# Reshaping a minibinder for segregation and condensation protein B

A tyrosine juts from a helix of segregation and condensation protein B, offering a binder a broad ring to lean on, with hydrophobic side chains and glutamates nearby. This protein from Bacillota was the target for a 75-residue, three-helix minibinder.

Target sequence: MTLNEAERIIEGLIFASSKPISSAEIGEIVELEKEAVQVIIEKLMKEKYNERSGLMIRFVAGGYQLVTRPEISPWIDRLGRPVIQAPLSTASMETLAIIAYEQPITKSEIEKIRGVRSDSALNTLIDRELVTDVGRKDGPGRPLLYGTTDVFLEQFGLDSLNSLPDKKLFEDEKNKS

Starting binder: MSREERIRELRREIRRLRDELPDYMQRYPNKGEAIMALGFALSDLGSENIDDLEDGIRYLREAIELYREWIRRHR

Structure prediction before any mutation:
């Protein structure tokens, strides 16, 4: 398999996949080491899927995905796809941010941080598949624990939950000063 | 300024910056930095640690500047 053949096949796999596809998954299909796949994808991103393209390759949810570039979104919106979802309210966005940062977390813990009830915001996030229950907390009442989903990673452009800053990461930055 | 006055000032600024984010976040393709900055700042909004509050403001401002730069490039 030549480099040009590998690039074409890898590009096609990323395009055809309905979900982000990892370099390891691609490597199994094309019989290349994942590191070689990563180099080929980086070349595609630099040489083909750059600012001159209407498309980009992004790394999200542990894999690569071909998407339209954000600067052409106004024209993409005109394709007549009905946009039925209203933007998230401030309350829903705050609740999502707290869950993303503090997960796994209960509703009462979210409400303690926000200082207000979060039933409506939480239901909206579940309905949009951005948040789901991920277990139950031990103790009285065994309340549900909430966390973010792969849909959240995809919509927010994150490669994994490990790419989210946590309290330890911010504390490490303070230690450098 | 007293310590208590400084804390109130920093909390007001965090709330102001929070109110700027939602309009930009929904159009910005890489929302992760903004949502994390918001989560950090909101989780520590009740803190009496001035450094935590100042860090929250810094990360929120960085996220907003990324959005403002995106807007400038596409306007």
């Amino acid at each position: 398999m030549t480099l040009n053949e590998a690039e074409r096949i890898i590009e096609g796999l990323i395009f055809a996949s309905s979900k982000p596809i990892s370099s390891a998954e691609i490597g199994e299909i094309v019989e290349l080491e994942k590191e070689a796949v990563q180099v080929i994808i980086e070349k595609l991103m630099k040489e083909k899927y750059n600012e001159r393209s209407g498309l980009m390759i992004r790394f999200v949810a542990g894999g690569y995905q071909l998407v339209t570039r954000p600067e052409i979104s106004p024209w993409i919106d005109r394709l007549g796809r009905p946009v039925i979802q209203a933007p998230l309210s401030t309350a829903s966005m705050e609740t999502l941010a707290i869950i993303a940062y503090e997960q796994p977390i209960t509703k009462s813990e979210i409400e303690k941080i926000r200082g207000v009830r979060s039933d409506s915001a939480l239901n909206t996030l579940i309905d949009r598949e951005l948040v789901t229950d991920v277990g139950r907390k031990d103790g009285p009442g065994r309340p549900l624990l909430y966390g973010t989903t792969d849909v959240f990673l995809e919509q927010f452009g994150l490669d994994s939950l490990n790419s989210l800053p946590d309290k330890k990461l911010f504390e490490d930055e303070k230690n450098k000063s | 300024m007293s310590r208590e006055e400084r804390i109130r000032e920093l909390r007001r600024e965090i709330r102001r910056l929070r109110d700027e984010l939602p309009d930009y976040m929904q159009r910005y393709p890489n929302k992760g930095e903004a949502i994390m900055a918001l989560g950090f700042a909101l989780s520590d909004l009740g803190s009496e640690n001035i450094d935590d509050l100042e860090d929250g403001i810094r990360y929120l401002r960085e996220a907003i500047e990324l959005y403002r730069e995106w807007i400038r490039r596409h306007r």

The binder's second helix lay against that tyrosine, Y101, while its first and third helices reached the surrounding surface. All structures here were computed, and every verdict on binding is a prediction from a modeled interface, not a measurement. Each variant was built on the best design so far, and its substitutions were carried forward only if it ranked higher.

## F40V and D55I

The binder's F40, on helix 2, rested against target Y101 and F170, while D55, on helix 3, grazed target K174. Replacing them with valine and isoleucine reduced predicted binding. The variant could not be placed reliably, but valine may be too short to span two aromatic rings.

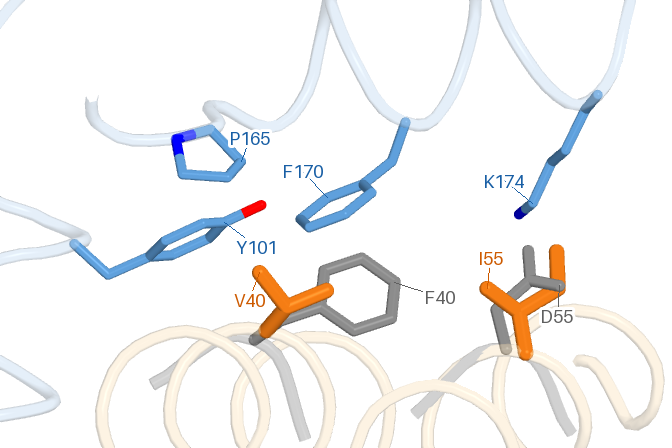
F40V and D55I laid onto the earlier pose, with old side chains gray, new ones orange, and target Y101, P165, F170 and K174 blue. These views use one predicted model apiece and draw its polar contacts as dashes; the text follows the consensus of the predictions, so the two can differ.

## L42F and Y59W

Two binder side chains grew: L42, which lay against target E94, and Y59, which met target F170. The pair was predicted to weaken binding greatly. No trustworthy pose emerged, so crowding by the larger rings is only a guess.

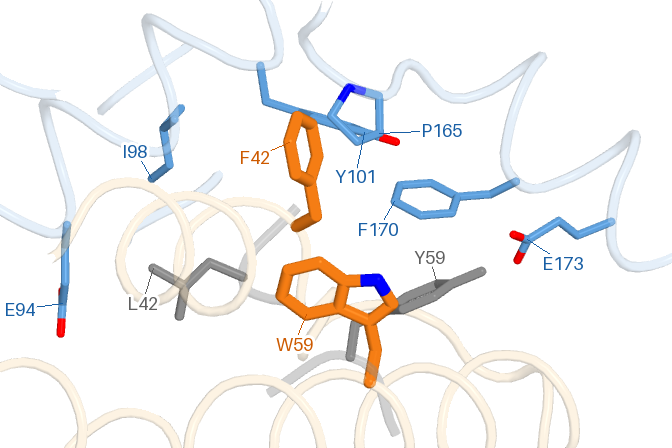
L42F and Y59W overlaid on the earlier pose, near target E94, I98, Y101 and F170.

## M25W, Q26F and N30F

Aromatic rings replaced three residues around the end of helix 1. M25 had touched target M93, Q26 had met target P87 and hydrogen-bonded to the L88 backbone, and N30 had brushed target F156 and G157. Predicted binding fell. The pose was uncertain, though phenylalanine cannot supply glutamine's side-chain hydrogen bond.

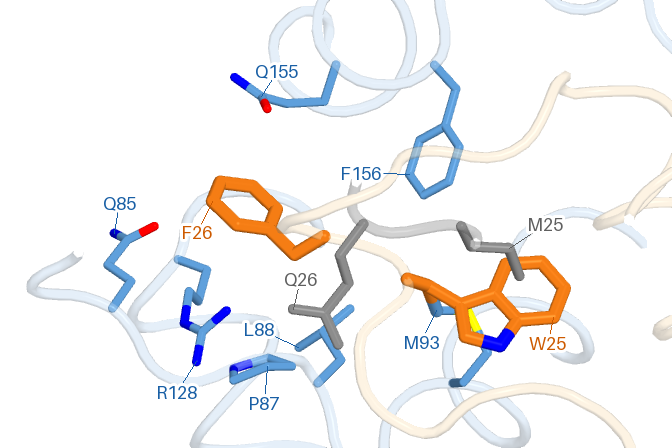
Q26F and M25W with target P87, L88, M93 and F156.

## Q26M, M36Q and F40D

Methionine replaced Q26, the partner of the target's L88 backbone. On helix 2, polar residues replaced M36, which contacted target Y101 and L164, and F40, which contacted Y101 and F170. Predicted binding was sharply reduced, with no dependable pose. Burying an amide and a carboxylate against hydrophobic groups would probably be costly.

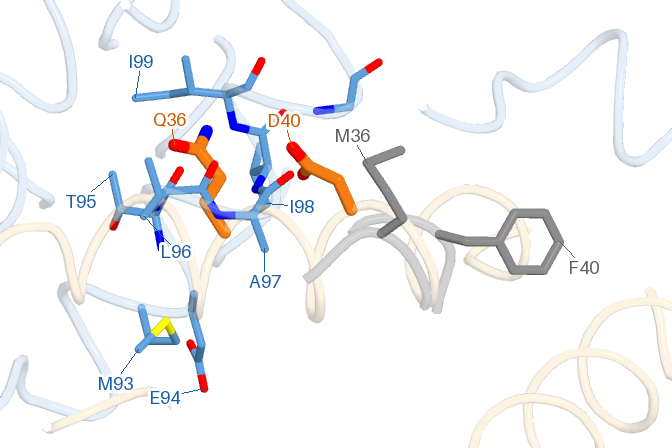
M36Q and F40D superimposed on the earlier pose, with target A97, I98 and Y101.

## Q26M, P29W and Y59M

The same Q26 substitution came with changes to the binder's loop residue P29, beside target P70, and Y59, beside target F170. This combination was predicted to weaken binding. Without a reliable structure, a lost hydrogen bond, a looser loop and a missing aromatic contact all remained plausible causes.

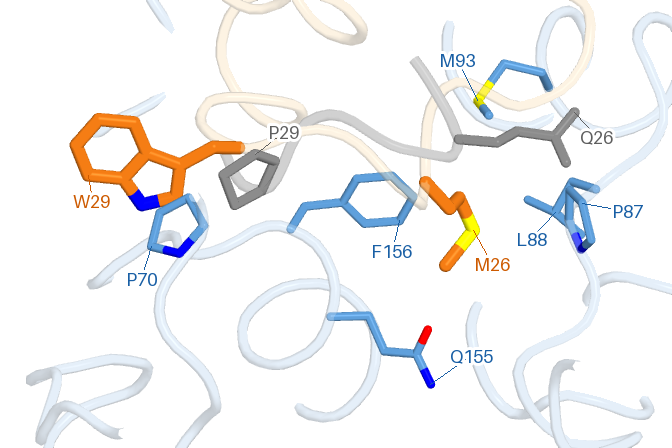
Q26M and P29W with target P70, P87 and L88.

## R18M, I35F and D51L

The binder's R18 formed a salt bridge with target E94, I35 nestled among target M93, A97, F152 and F156, and D51 had no lasting partner. Substituting all three lowered predicted binding. The placement was unresolved, but methionine cannot form the salt bridge, and phenylalanine may have overfilled the hydrophobic pocket.

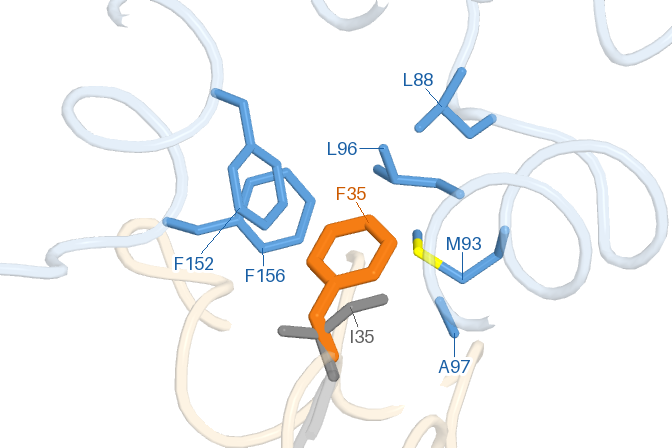
I35F laid onto the earlier pose among target M93, L96, A97, F152 and F156.

## S43Y and H74N

The binder's small S43 sat against target Y101 and hydrogen-bonded to E102, while H74, near the end of helix 3, touched target E71. With tyrosine and asparagine there, predicted binding was reduced. No pose was convincing, although a tyrosine seems unlikely to fit where serine made its short-range bond.

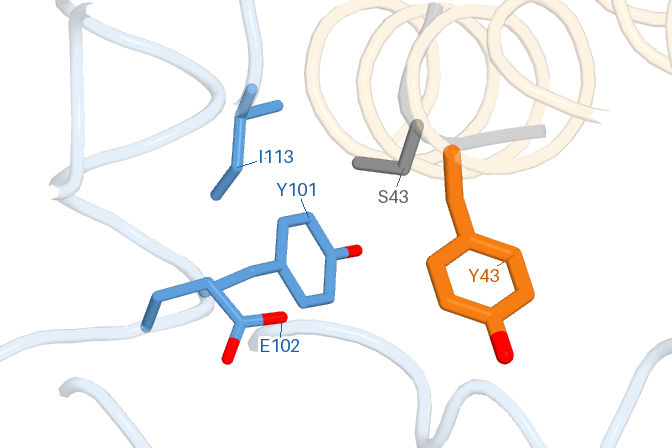
S43Y with target Y101, E102 and I113.

## D44V, D52A and D55E

Three binder aspartates changed. D44, on helix 2, had no consistent contact; on helix 3, D52 formed a salt bridge with target K174, which D55 only skimmed. Predicted binding improved greatly, and this became the best design so far.

The binder shifted. A52 settled against target F170, E55 lightly touched that ring, and V44 just reached target K167. Elsewhere, binder N49 gained contact with F170, and Y59 with target P165. Shedding charge probably let the binder close around F170, outweighing the lost salt bridge, though no single substitution can take the credit.

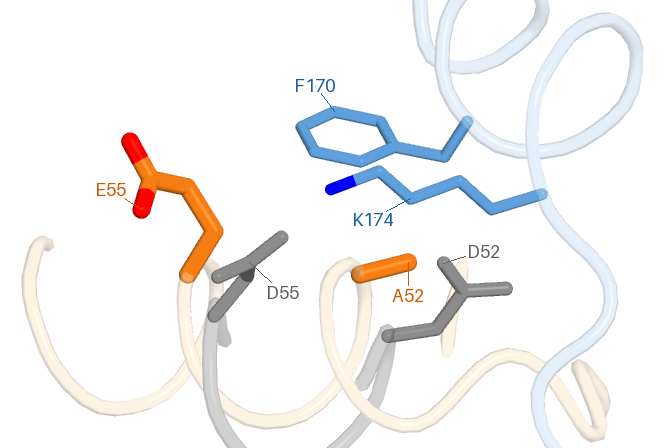
D52A and D55E with target F170 and K174.

## Y28Q, I35V and F40G

In the shifted pose, binder I35 contacted target M93, L96, A97, F152 and F156, and F40 contacted target Y101, L164, K167 and F170. Both were shortened, and Y28, a loop residue with no regular partner, became glutamine. Predicted binding dropped steeply.

V35 no longer reached M93 or L96, and G40 scarcely met Y101 and F170. The binder moved: its L55-side helix brought E55 onto target L169, but S43 left Y101, and N49 and A52 left F170. Hollowing out the interface likely loosened its surroundings, and glycine may also have destabilized helix 2.

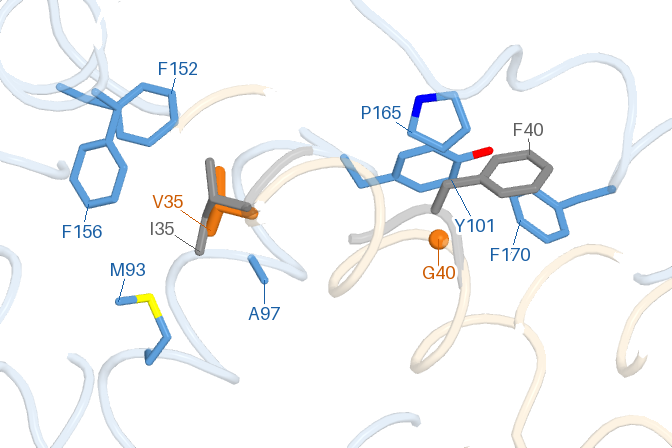
I35V and F40G with target M93, A97, Y101, F156 and F170.

## Y28V and I35E

This time binder Y28, off the interface, became valine, and I35, in the target pocket lined by M93 and F152, became glutamate. The substitutions were predicted to weaken binding. The binder adopted a different pose, with E35 retaining only target F156 and V28 brushing target P70. The pocket presumably could not accommodate a charge.

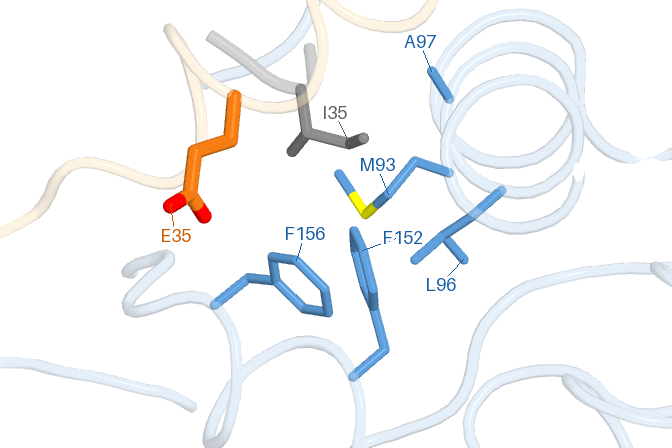
I35E with target M93, L96, A97, F152 and F156.

## Q26Y and L38E

The binder's Q26 lay against target P87, L88 and M93 while bonding to the L88 backbone, and L38 covered target A97. Tyrosine and glutamate in their places reduced predicted binding.

Y26 made no lasting contact, whereas E38 still touched A97. Target M93 lost binder I35 and picked up Y24. The missing hydrogen bond and a charge beside a nonpolar patch could both have contributed.

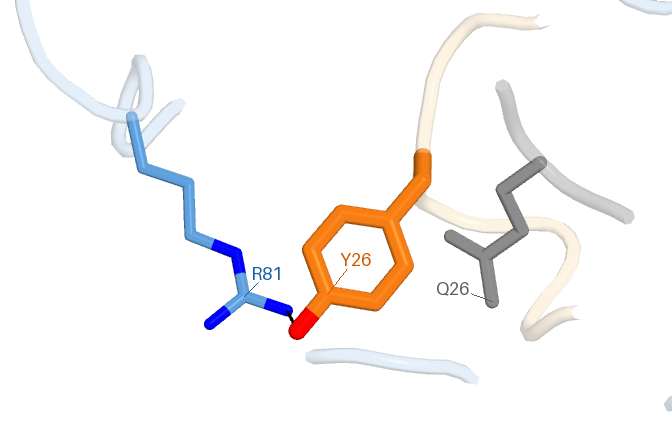
Q26Y with target R81, the old binder laid onto the new pose.

## M36F, L42F and Y59A

The binder's M36 reached among target A100, Y101, L158, L161 and L164. L42 touched target E94 and I98, and Y59 covered target L164 and P165. Changing all three was predicted to weaken binding severely.

F36 contacted only L164 and P165, and A59 lost touch with the target. F42 added target I113, but the salt bridge from binder R18 to E94 broke. A rigid ring probably could not follow methionine into its recess, while alanine was too short to stand in for tyrosine.

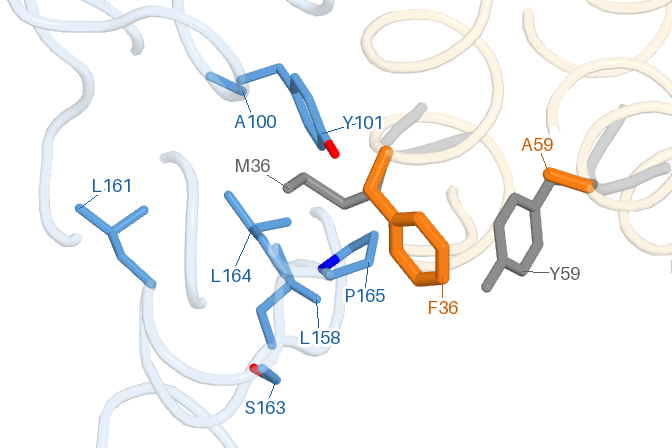
M36F and Y59A with target A100, Y101, L158, L161, L164 and P165.

## Q26R, M36L and L42A

These substitutions altered the binder's Q26 at the target's L88 backbone, M36 in the recess beside target Y101, and L42 over target E94 and I98. Predicted binding was much reduced.

R26 kept target P87 and hydrogen-bonded to T90 instead of L88. L36 held only target L158 and L164, and A42 only I98. Branched leucine seemingly lacked methionine's reach, and the small alanine may have compounded the loss.

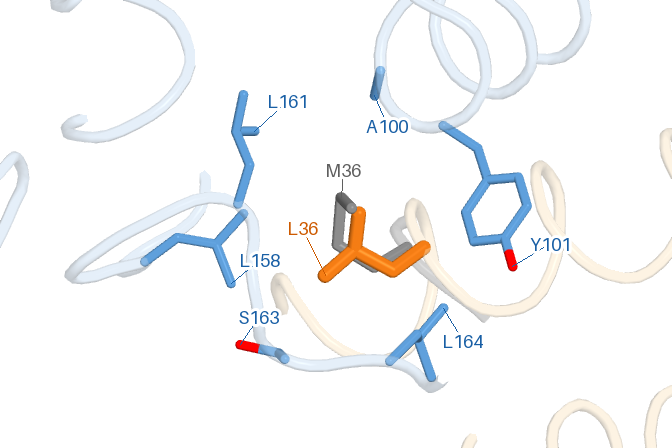
M36L with target A100, Y101, L158, L161 and L164.

## V44P and Y59L

Proline replaced binder V44, which grazed target K167, and leucine replaced Y59, which rested on target L164 and P165. A large decline in predicted binding followed, and the complex could not be modeled with confidence. Proline lacks the backbone hydrogen a helix relies on and may have distorted helix 2; losing the tyrosine ring could also have mattered.

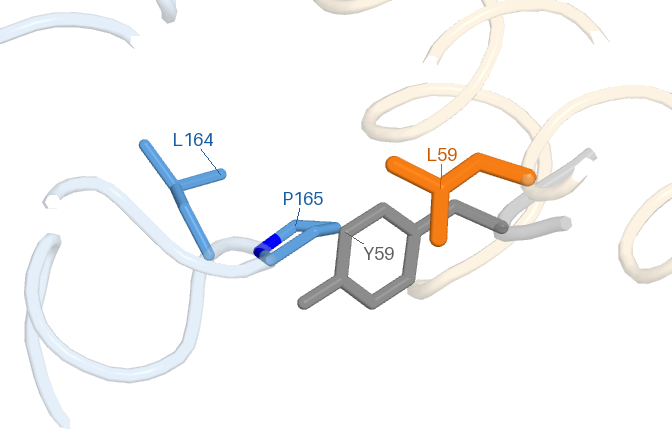
Y59L with target L164 and P165.

## K31R and E55L

The binder's loop residue K31 leaned on target F156, while E55 made only glancing contact with target F170. Arginine and leucine were predicted to strengthen binding, and both were kept.

L55 now pressed against F170, whereas R31 only brushed F156. Removing another charge near F170 seems the likelier explanation, although the substitutions were not tested separately.

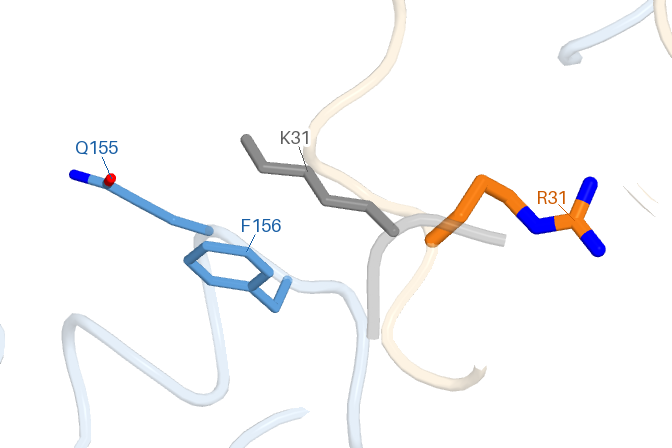
K31R with target Q155 and F156.

## A52S and W70L

On the binder's helix 3, A52 sat against target F170 and W70 against target S73. Switching to serine and leucine reduced predicted binding. S52 hardly reached F170, and L70 had no stable contact. A hydroxyl may suit the ring less than alanine's methyl does, but the missing tryptophan could equally be responsible.

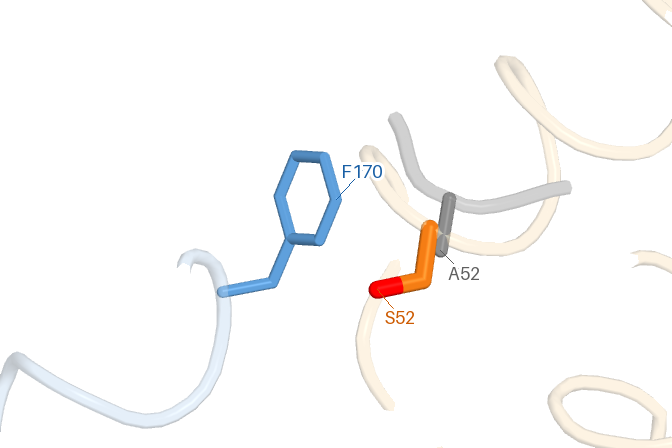
A52S with target F170.

## P22I and L55A

Isoleucine replaced P22, which sat in helix 1 without a steady target contact, and alanine replaced binder L55, against target F170. Predicted binding improved, and the pair was carried forward.

I22 reached target T90 and E94, while A55 still touched F170. Binder N30 gained a hydrogen bond to the target's Q155 backbone, and F40 gained contact with target K167. Isoleucine plausibly added packing and regularized the helix, while position 55 apparently needed little bulk.

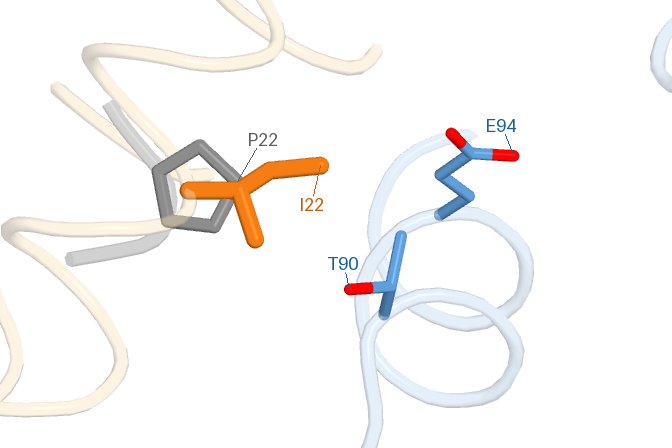
P22I with target T90 and E94.

## The resulting design: P22I, K31R, D44V, D52A and D55A

That last variant was the best overall, with a confidently modeled interface and predicted binding far above that of the start.

Final binder: MSREERIRELRREIRRLRDELIDYMQRYPNRGEAIMALGFALSVLGSENIDALEAGIRYLREAIELYREWIRRHR

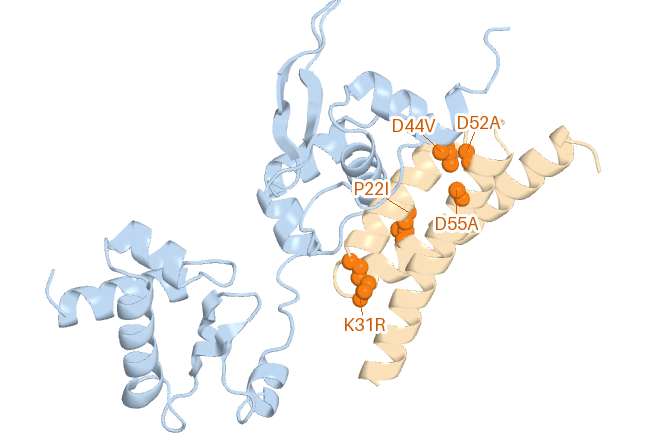
The final complex, with the target pale blue, the binder pale orange, and side chains that differ from the start as orange spheres.

## What this target wants from a binder

The predictions favor a hydrophobic face on helix 2 with carefully matched shapes. That means isoleucine at 35 for the target's M93, F152 and F156 pocket, flexible methionine at 36 beside target Y101, and phenylalanine at 40 spanning Y101 and F170. Leucines at 38 and 42 cover target A97 and I98.

Around target F170, they favor nonpolar residues at binder positions 52 and 55, where alanine was enough. Nearby, binder V44 meets target K167, and Y59 covers target L164 and P165. On helix 1, I22 and M25 extend the packing to target T90 and M93.

The favored polar contacts run from binder R18 to target E94, from S43 to target E102, and from Q26, N30 and G32 to the target's backbone.

Since substitutions always came in groups, the warnings are inferences. The predictions disfavor charges or cavities in the hydrophobic face, bulky rings at binder positions 26, 35, 36, 42 and 43, replacement of Y59, and proline in helix 2.